Mutations in a nanobody designed against a bacterial MPN domain-containing protein

The target is a bacterial MPN domain-containing protein, possibly a single domain of it, with the sequence: MAEMRFLDREHFRVMLLNTKNQVLRIETVSIGTLSSSQVHPRELFKFAVKNSAAAIILVHNHPSGEPTPSREDIDITGRLADAGKIMGIEVLDHIIIGDGKFVSFKEKGLL

The starting nanobody, numbered sequentially like the target, is: QVQLVESGGGLVQAGDSLRLSCAASGRTFSIEATAWFRQAPGKEREFVAAILKIGGITYYADSVRGRFTISKDNAKNTVNLRMNSLKSEDTAIYYCAATTRDPFITAGLESAYDYWGQGTQVTVSS

A model of the two together, with the target as the first chain:
Amino acid sequence: MAEMRFLDREHFRVMLLNTKNQVLRIETVSIGTLSSSQVHPRELFKFAVKNSAAAIILVHNHPSGEPTPSREDIDITGRLADAGKIMGIEVLDHIIIGDGKFVSFKEKGLL
Amino acid sequence: QVQLVESGGGLVQAGDSLRLSCAASGRTFSIEATAWFRQAPGKEREFVAAILKIGGITYYADSVRGRFTISKDNAKNTVNLRMNSLKSEDTAIYYCAATTRDPFITAGLESAYDYWGQGTQVTVSS
């Protein structure tokens, strides 16, 4: 997987995991400013189901280098987490990659 | 400052198992990911497996998935690679590597790892 901190645009990726927290696959879901219209639960969980994921981790970068979650980051994470509860595919964390630093939603109590 | 020392290499026969250990010292709480790479004679160094501090998430190269298991012992500050069903193609020098910066380094990009051990030889005879 390429280092996300060097990307010049926001890349939103999903890490698909099995029951042992082993990575099955990493997919880029969208490129560009993160919004709920660009990240659809139906399409994301379609990938997760197709690949037999037991859980997922969300990852995206902030090209500014500052990993502080935006309001949009918080809103989309909550939406995807709620959908995951219904689908039985838990969203374990959301990681925002900055320049030499990152934020974990789980570590910050946002998940 | 992190220091890494590999151990557990040796000569085994095809089908055998072997366990490598990577002992970390220094500012070990700062380690965000630890990986194993390997370099066979005449080939470029390639990614084998990684374990992330976040969630203990593991990632494997396709060539070793199902045969190798990476795990972490926090009490001993070691990362282990259990290698089962060894093949002659697994013969290589195995390197432990760590990063303190990017927690999402699972794809085998060598430049993402700042700290490296000196390597341990694994030889699988057929």
């Amino acid at each position: 997987m390429a280092e996300m901190r060097f990307l010049d645009r926001e890349h939103f990726r999903v890490m698909l995991l099995n029951t042992k927290n082993q990575v099955l696959r990493i997919e880029t879901v969208s490129i560009g400013t993160l919004s709920s219209s660009q990240v659809h639960p139906r399409e994301l969980f379609k990938f997760a189901v197709k690949n037999s994921a037991a859980a997922i981790i969300l990852v995206h970068n902030h090209p500014s280098g500052e990993p502080t979650p935006s309001r949009e980051d918080i809103d989309i994470t909550g939406r995807l987490a709620d959908a995951g509860k219904i689908m039985g595919i838990e969203v374990l964390d959301h990681i925002i990659i900055g320049d030499g630093k990152f934020v974990s939603f789980k570590e910050k109590g946002l998940l | 400052q992190v220091q890494l020392v590999e151990s557990g290499g040796g000569l085994v026969q095809a089908g055998d198992s072997l366990r490598l250990s990577c002992a970390a010292s220094g500012r070990t709480f700062s380690i965000e990911a630890t990986a194993w790479f390997r370099q066979a004679p005449g080939k470029e160094r390639e990614f084998v497996a990684a374990i992330l501090k976040i969630g203990g998430i593991t990632y494997y190269a396709d060539s070793v998935r199902g045969r190798f298991t990476i795990s972490k012992d926090n009490a001993k500050n070691t990362v282990n690679l259990r290698m089962n069903s060894l093949k002659s193609e697994d013969t290589a020098i195995y390197y432990c590597a760590a990063t303190t910066r990017d927690p999402f380094i699972t794809a085998g990009l060598e430049s993402a790892y700042d700290y490296w051990g000196q390597g341990t030889q694994v030889t699988v005879s057929s």

All structures and effects on binding described here are computed rather than measured, and may be mistaken.

The first variant combines Ile57 to Leu in CDR2 with Thr106 to Met in CDR3, and it comes out far behind its parent, the starting design, in the prediction. The binder's Ile57 packs against the target's Leu17 and Ile57, both on strands, whereas Thr106 only grazes the target's Met1. The variant cannot be placed with confidence. Leucine branches differently and may fit that hydrophobic patch poorly, but either mutation could be responsible.

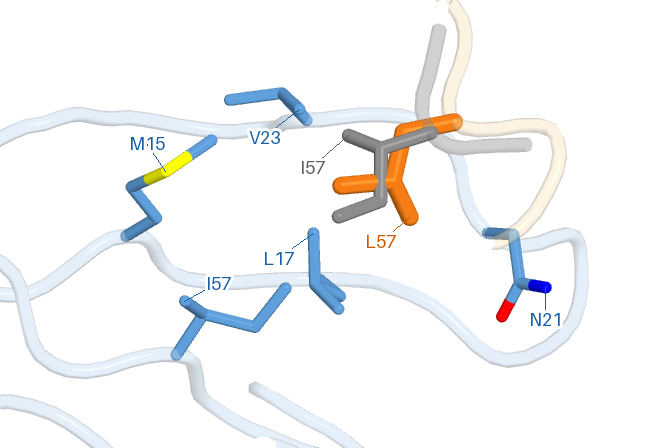
Ile57 to Leu near the target's Met15, Leu17 and Ile57, with the old side chain in gray, the new one in orange and target residues in blue. The close-ups each come from a single predicted structure, whose polar contacts are dashed; a bond that most other predictions lack is treated as absent in the text.

Changing Ile105 to Leu in CDR3 leaves the variant behind in the prediction. The isoleucine hardly reaches the target's Glu3, while the leucine packs against its Met4, Arg13, Ile26 and Val59. These mostly hydrophobic partners look suitable, so the contacts do not explain the loss.

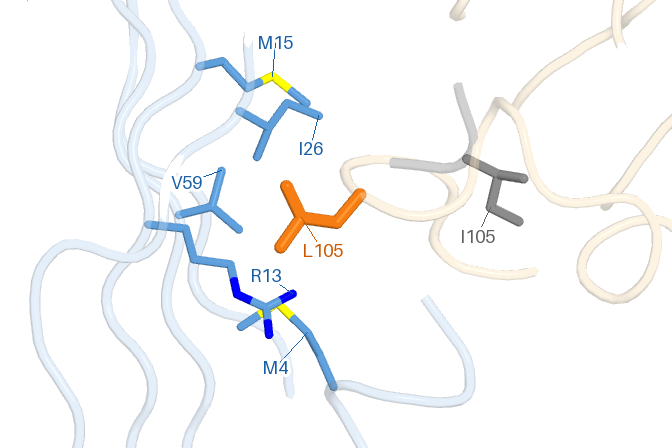
Ile105 to Leu among the target's Met4, Arg13, Ile26 and Val59, with the old binder laid onto the new pose.

With Glu32 to Tyr in CDR1, the prediction puts the variant behind the parent. The glutamate rests against the target's Phe102, and although an aromatic ring might seem a natural partner there, the tyrosine variant has no reliable pose. The ring may be too bulky for the space.

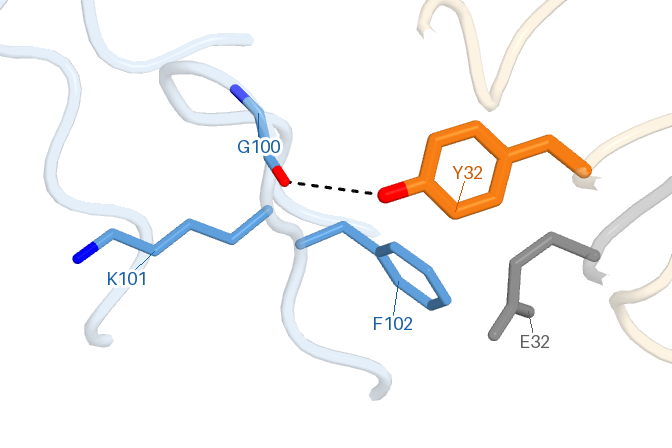
Ile105's CDR1 counterpart is not drawn here.

Ile54 to Arg in CDR2 probably comes out behind in the prediction. The isoleucine packs on the target's Ile95 and Phe102. The arginine keeps the Phe102 contact and forms salt bridges with the target's Asp93 and Glu107, while the binder's Tyr59 gains the target's Ile26. The Ile95 contact disappears, however, and ion pairs that compete with water may not repay that hydrophobic packing.

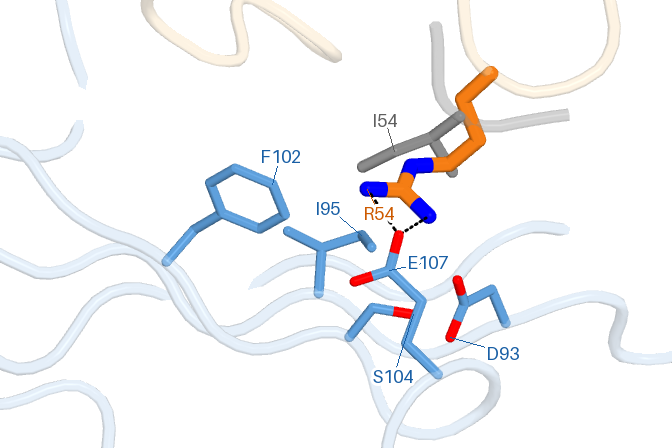
Ile54 to Arg beside the target's Asp93, Ile95, Phe102 and Glu107.

Pro103 to Trp and Leu109 to Gly, made together in CDR3, put the variant far behind in the prediction. In the parent, the proline lies against the target's Ile97 and Phe102, and the leucine against its Glu3. No dependable pose emerges for the variant. Both mutations could loosen the loop and tryptophan could also crowd the interface, but their effects cannot be separated.

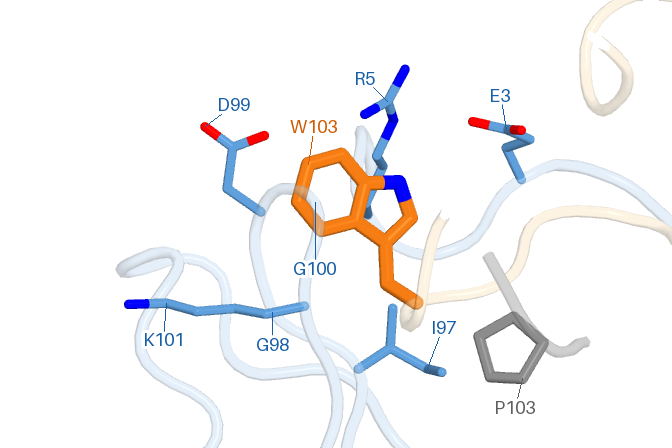
Pro103 to Trp near the target's Glu3, Arg5 and Ile97, with the variant laid onto the parent's pose.

The variant carrying Gly55 to Asp in CDR2 also falls far behind in the prediction. The glycine's backbone makes a hydrogen bond to the target's Asn21, and with aspartate the position of the nanobody becomes uncertain. A short, charged side chain may disturb the loop without finding a compensating partner.

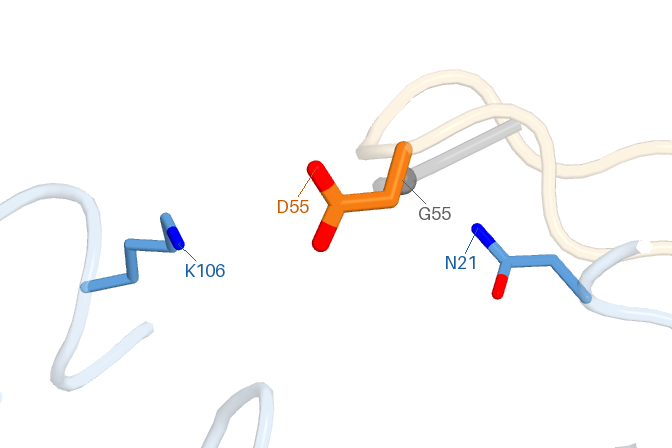
Gly55 to Asp near the target's Asn21 and Lys106, with the variant laid onto the parent's pose.

Leu109 to Gln in CDR3 comes out ahead in the prediction, and this variant becomes the parent. The leucine's packing on the target's Glu3 gives way to a faint contact with Ala2. The binder's Thr106 takes over at Glu3, while its Ile57 loses the target's Leu17. A polar amide may suit the target's N-terminal loop better, though the contacts offer little explanation.

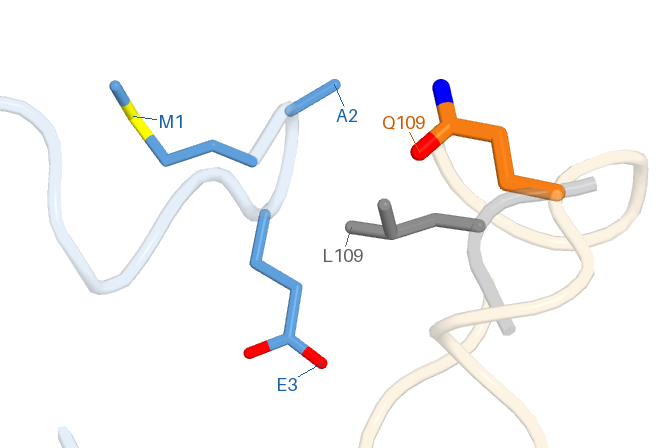
Leu109 to Gln beside the target's Met1, Ala2 and Glu3.

On this background, Gly55 to Ser lands far behind in the prediction. The glycine now only brushes the target's Asn21, and the serine variant has no trustworthy pose. Since serine is uncharged, charge alone is unlikely to explain the aspartate result; both short polar side chains may cost the loop its freedom and return little.

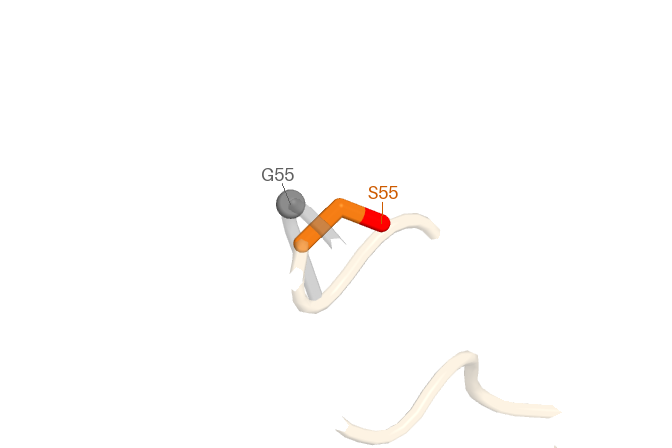
Gly55 to Ser, with the variant laid onto the parent's pose and no target residue close enough to be drawn.

Replacing Phe104 with Leu in CDR3 sets the variant behind in the prediction. The phenylalanine packs on the target's Ile95 and Phe102. The leucine sits against its Met1, Met15, Val59 and Ile95, with a backbone hydrogen bond to Met1, and the whole pose shifts. CDR2 gains contacts with the target's Ile95, Asn21 and Leu17, but the binder's Asp102 loses Ile97 and its Ile105 loses Met4 and Ile26. The larger ring appears to seat CDR3 better.

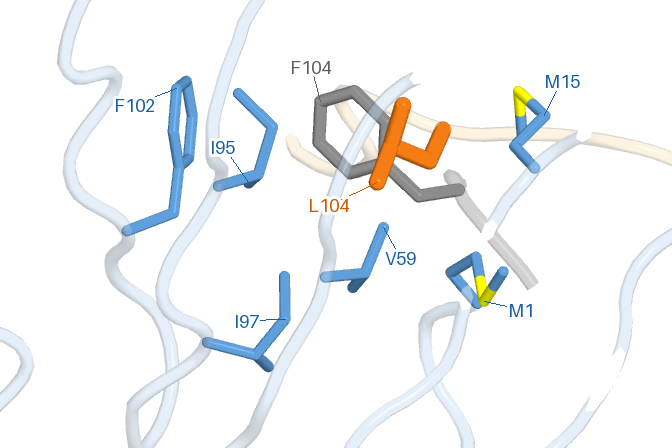
Phe104 to Leu among the target's Met1, Met15, Val59, Ile95 and Phe102.

Gly55 to Tyr moves the variant ahead in the prediction and is carried forward. Where glycine scarcely meets the target's Asn21, tyrosine makes a backbone hydrogen bond to it, packs on the target's Ile57 and Asp93, and hydrogen-bonds to Asp93. The binder's Ile57 also gains the target's Met15. The position therefore accepts a side chain, and tyrosine seems to repay the loss of glycine by reaching partners that aspartate and serine are too short to engage.

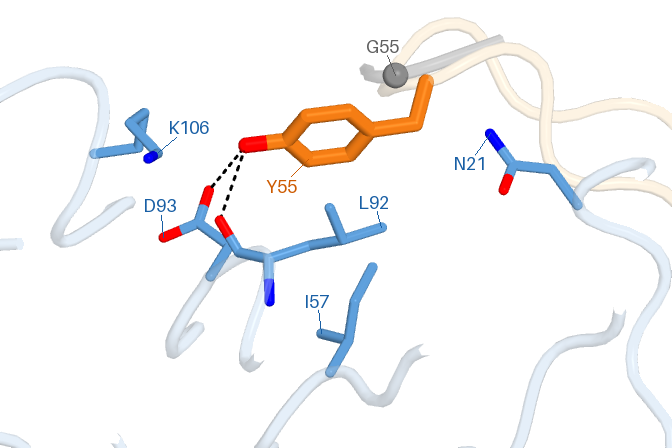
Gly55 to Tyr beside the target's Asn21, Ile57, Leu92 and Asp93.

Gly108 to Pro together with Ser111 to Asp comes out level with the parent in the prediction, and the pair is not kept. Neither CDR3 position holds a steady contact with the target before or after, which plausibly explains why added rigidity and charge make no net difference.

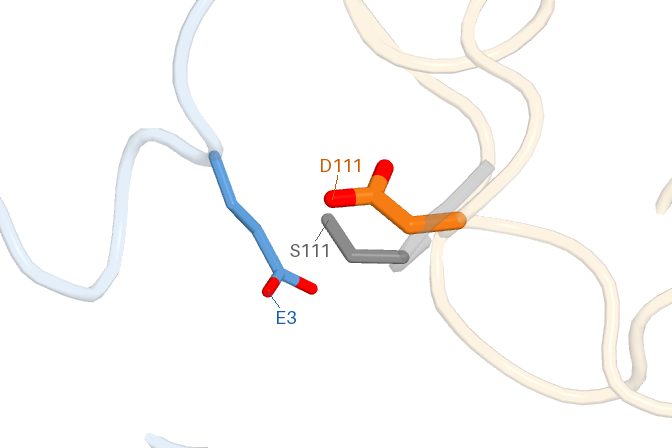
Ser111 to Asp, shown with the target's Glu3.

The prediction is again about even for Tyr59 to Ile in CDR2 with Asp102 to Asn in CDR3, so the parent stands. The isoleucine retains the tyrosine's contact with the target's Val23 but not Ile26, and residue 102 trades the target's Ile97 for its Phe102. The binder's Ile105 gains Met15 and Val59 on the target, while its Ile57 loses the target's Ile57 and Gln109 loses a hydrogen bond to the Met1 backbone. These changes may roughly cancel.

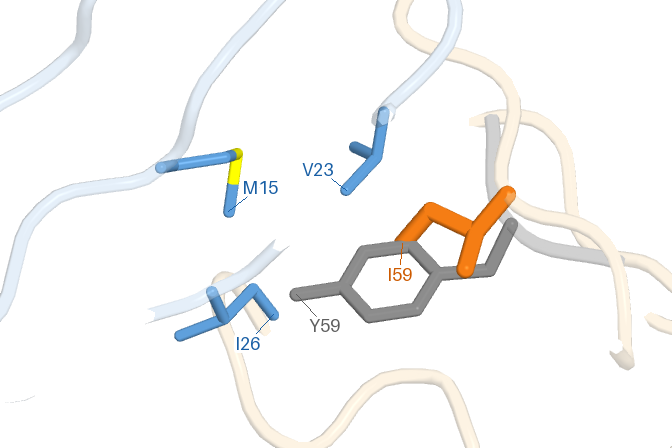
Tyr59 to Ile near the target's Met15, Val23 and Ile26.

Gly56 to Leu and Ile57 to Asp, both in CDR2, drop the variant far behind in the prediction. The parent's Gly56 skims the target's Asn21, and its Ile57 packs on the target's Met15, Leu17 and Ile57. The variant finds no convincing pose. Burying a carboxylate on that hydrophobic patch should be costly, although the loss of glycine may also contribute.

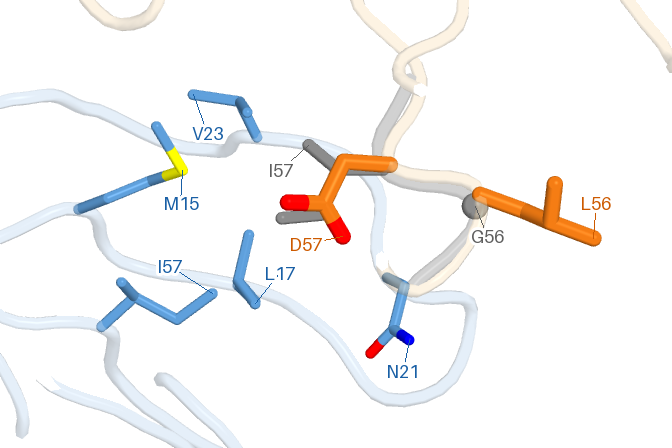
Ile57 to Asp and Gly56 to Leu near the target's Met15, Leu17, Asn21 and Ile57, with the variant laid onto the parent's pose.

Pro103 to Gly comes out behind in the prediction. In the current parent the proline has no lasting contact with the target, nor does the glycine, and the binder's Asp102 even gains the target's Phe102. The likely cost is conformational, with proline holding CDR3 in a shape that flexible glycine cannot maintain.

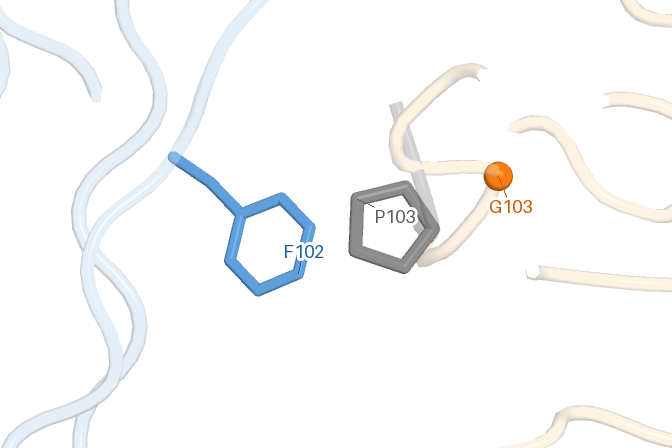
Pro103 to Gly, shown with the target's Phe102.

Thr58 to Ser in CDR2 is neither ahead nor behind in the prediction and is not adopted. Both residues form backbone-to-backbone hydrogen bonds with the target's Asn21 and Val23. These bonds do not involve the side chain, so threonine's methyl group appears dispensable.

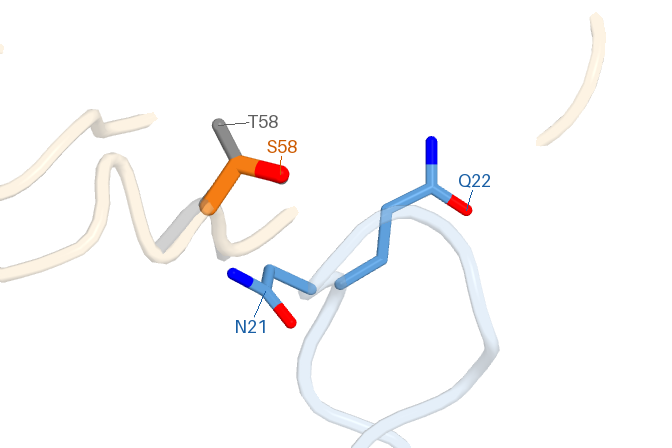
Thr58 to Ser beside the target's Asn21 and Gln22.

For Ile57 to Met, the prediction places the variant behind. Methionine keeps the contacts with the target's Met15, Leu17 and Ile57 and adds Val23, but the binder's Asp102 loses the target's Ile97 and Gln109 loses its bond to the Met1 backbone. Hydrophobicity alone seems insufficient here, and the compact, β-branched isoleucine may position the nanobody better.

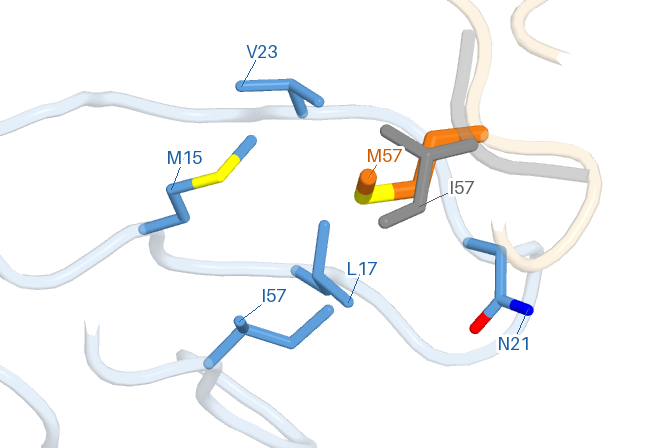
Ile57 to Met among the target's Met15, Leu17, Val23 and Ile57.

Lys53 to Arg in CDR2, combined with Asp102 to Phe in CDR3, comes out ahead in the prediction and gives a new parent. The lysine has no steady partner, whereas the arginine forms a salt bridge with Glu107 on a target helix. The aspartate packs only on the target's Ile97, while the phenylalanine covers its Ile95, Ile97 and Phe102, a nonpolar surface better matched to a ring. The binder's Phe104 gives up Ile95 and gains the target's Met4, Arg13 and Ile26. Either mutation, or both, could account for the gain.

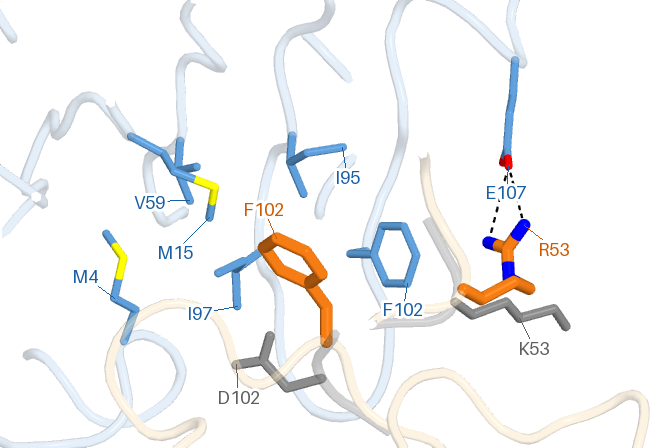
Asp102 to Phe and Lys53 to Arg near the target's Ile95, Ile97, Phe102 and Glu107.

Thr58 to Ser paired with Ile105 to Asp draws level in the prediction, leaving the parent in place. Serine again preserves the backbone bonds to the target's Asn21 and Val23. The aspartate keeps the isoleucine's contact with the target's Met1 and exchanges packing on Ile26 for a salt bridge with Arg13. Since the serine was neutral alone in an earlier parent, this exchange is probably about even.

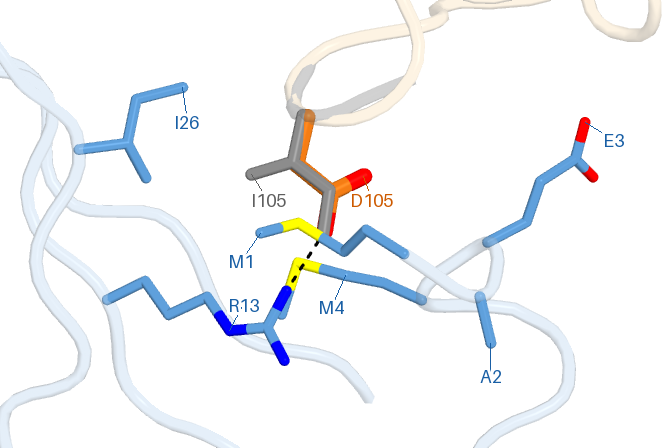
Ile105 to Asp near the target's Met1, Arg13 and Ile26.

The best design overall carries Lys53 to Arg, Gly55 to Tyr, Asp102 to Phe and Leu109 to Gln. It comes out far ahead of the starting nanobody in the prediction, with a confidently modelled interface, and its sequence is: QVQLVESGGGLVQAGDSLRLSCAASGRTFSIEATAWFRQAPGKEREFVAAILRIYGITYYADSVRGRFTISKDNAKNTVNLRMNSLKSEDTAIYYCAATTRFPFITAGQESAYDYWGQGTQVTVSS

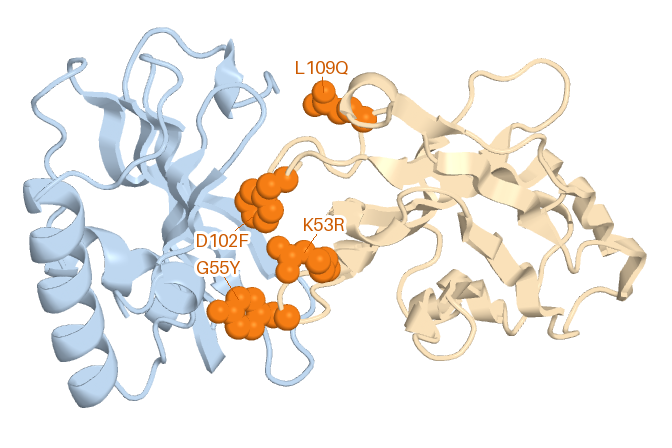
The final complex, with the target in pale blue, the binder in pale orange and the side chains that differ from the start as orange spheres.

The predictions favor a binder that covers the hydrophobic residues on the target's strands with well-fitted side chains. In CDR3, the binder's Phe102 lies over the target's Ile95, Ile97 and Phe102, its Phe104 reaches Met4, Arg13, Met15, Ile26, Val59 and Ile97, and Pro103 probably holds the loop between them. In CDR2, isoleucine is preferred at position 57, against the target's Met15 and Leu17, and probably at 54, against Ile95.

Polar contacts complete the modelled interface. The binder's Tyr55 hydrogen-bonds to the target's Asn21, Asp93 and Leu92 backbone, Arg53 pairs with Glu107, and Gln109 bonds to the Met1 backbone. Position 58 binds the target's Asn21 and Val23 through its main chain and accepts threonine or serine.

The predictions argue against short polar residues at binder position 55, tyrosine at 32, methionine at 57, glycine at 103 and leucine at 104 or 105. Trading hydrophobic packing for a salt bridge brings no predicted gain at 54 or 105, and additional contacts alone do not make a design better.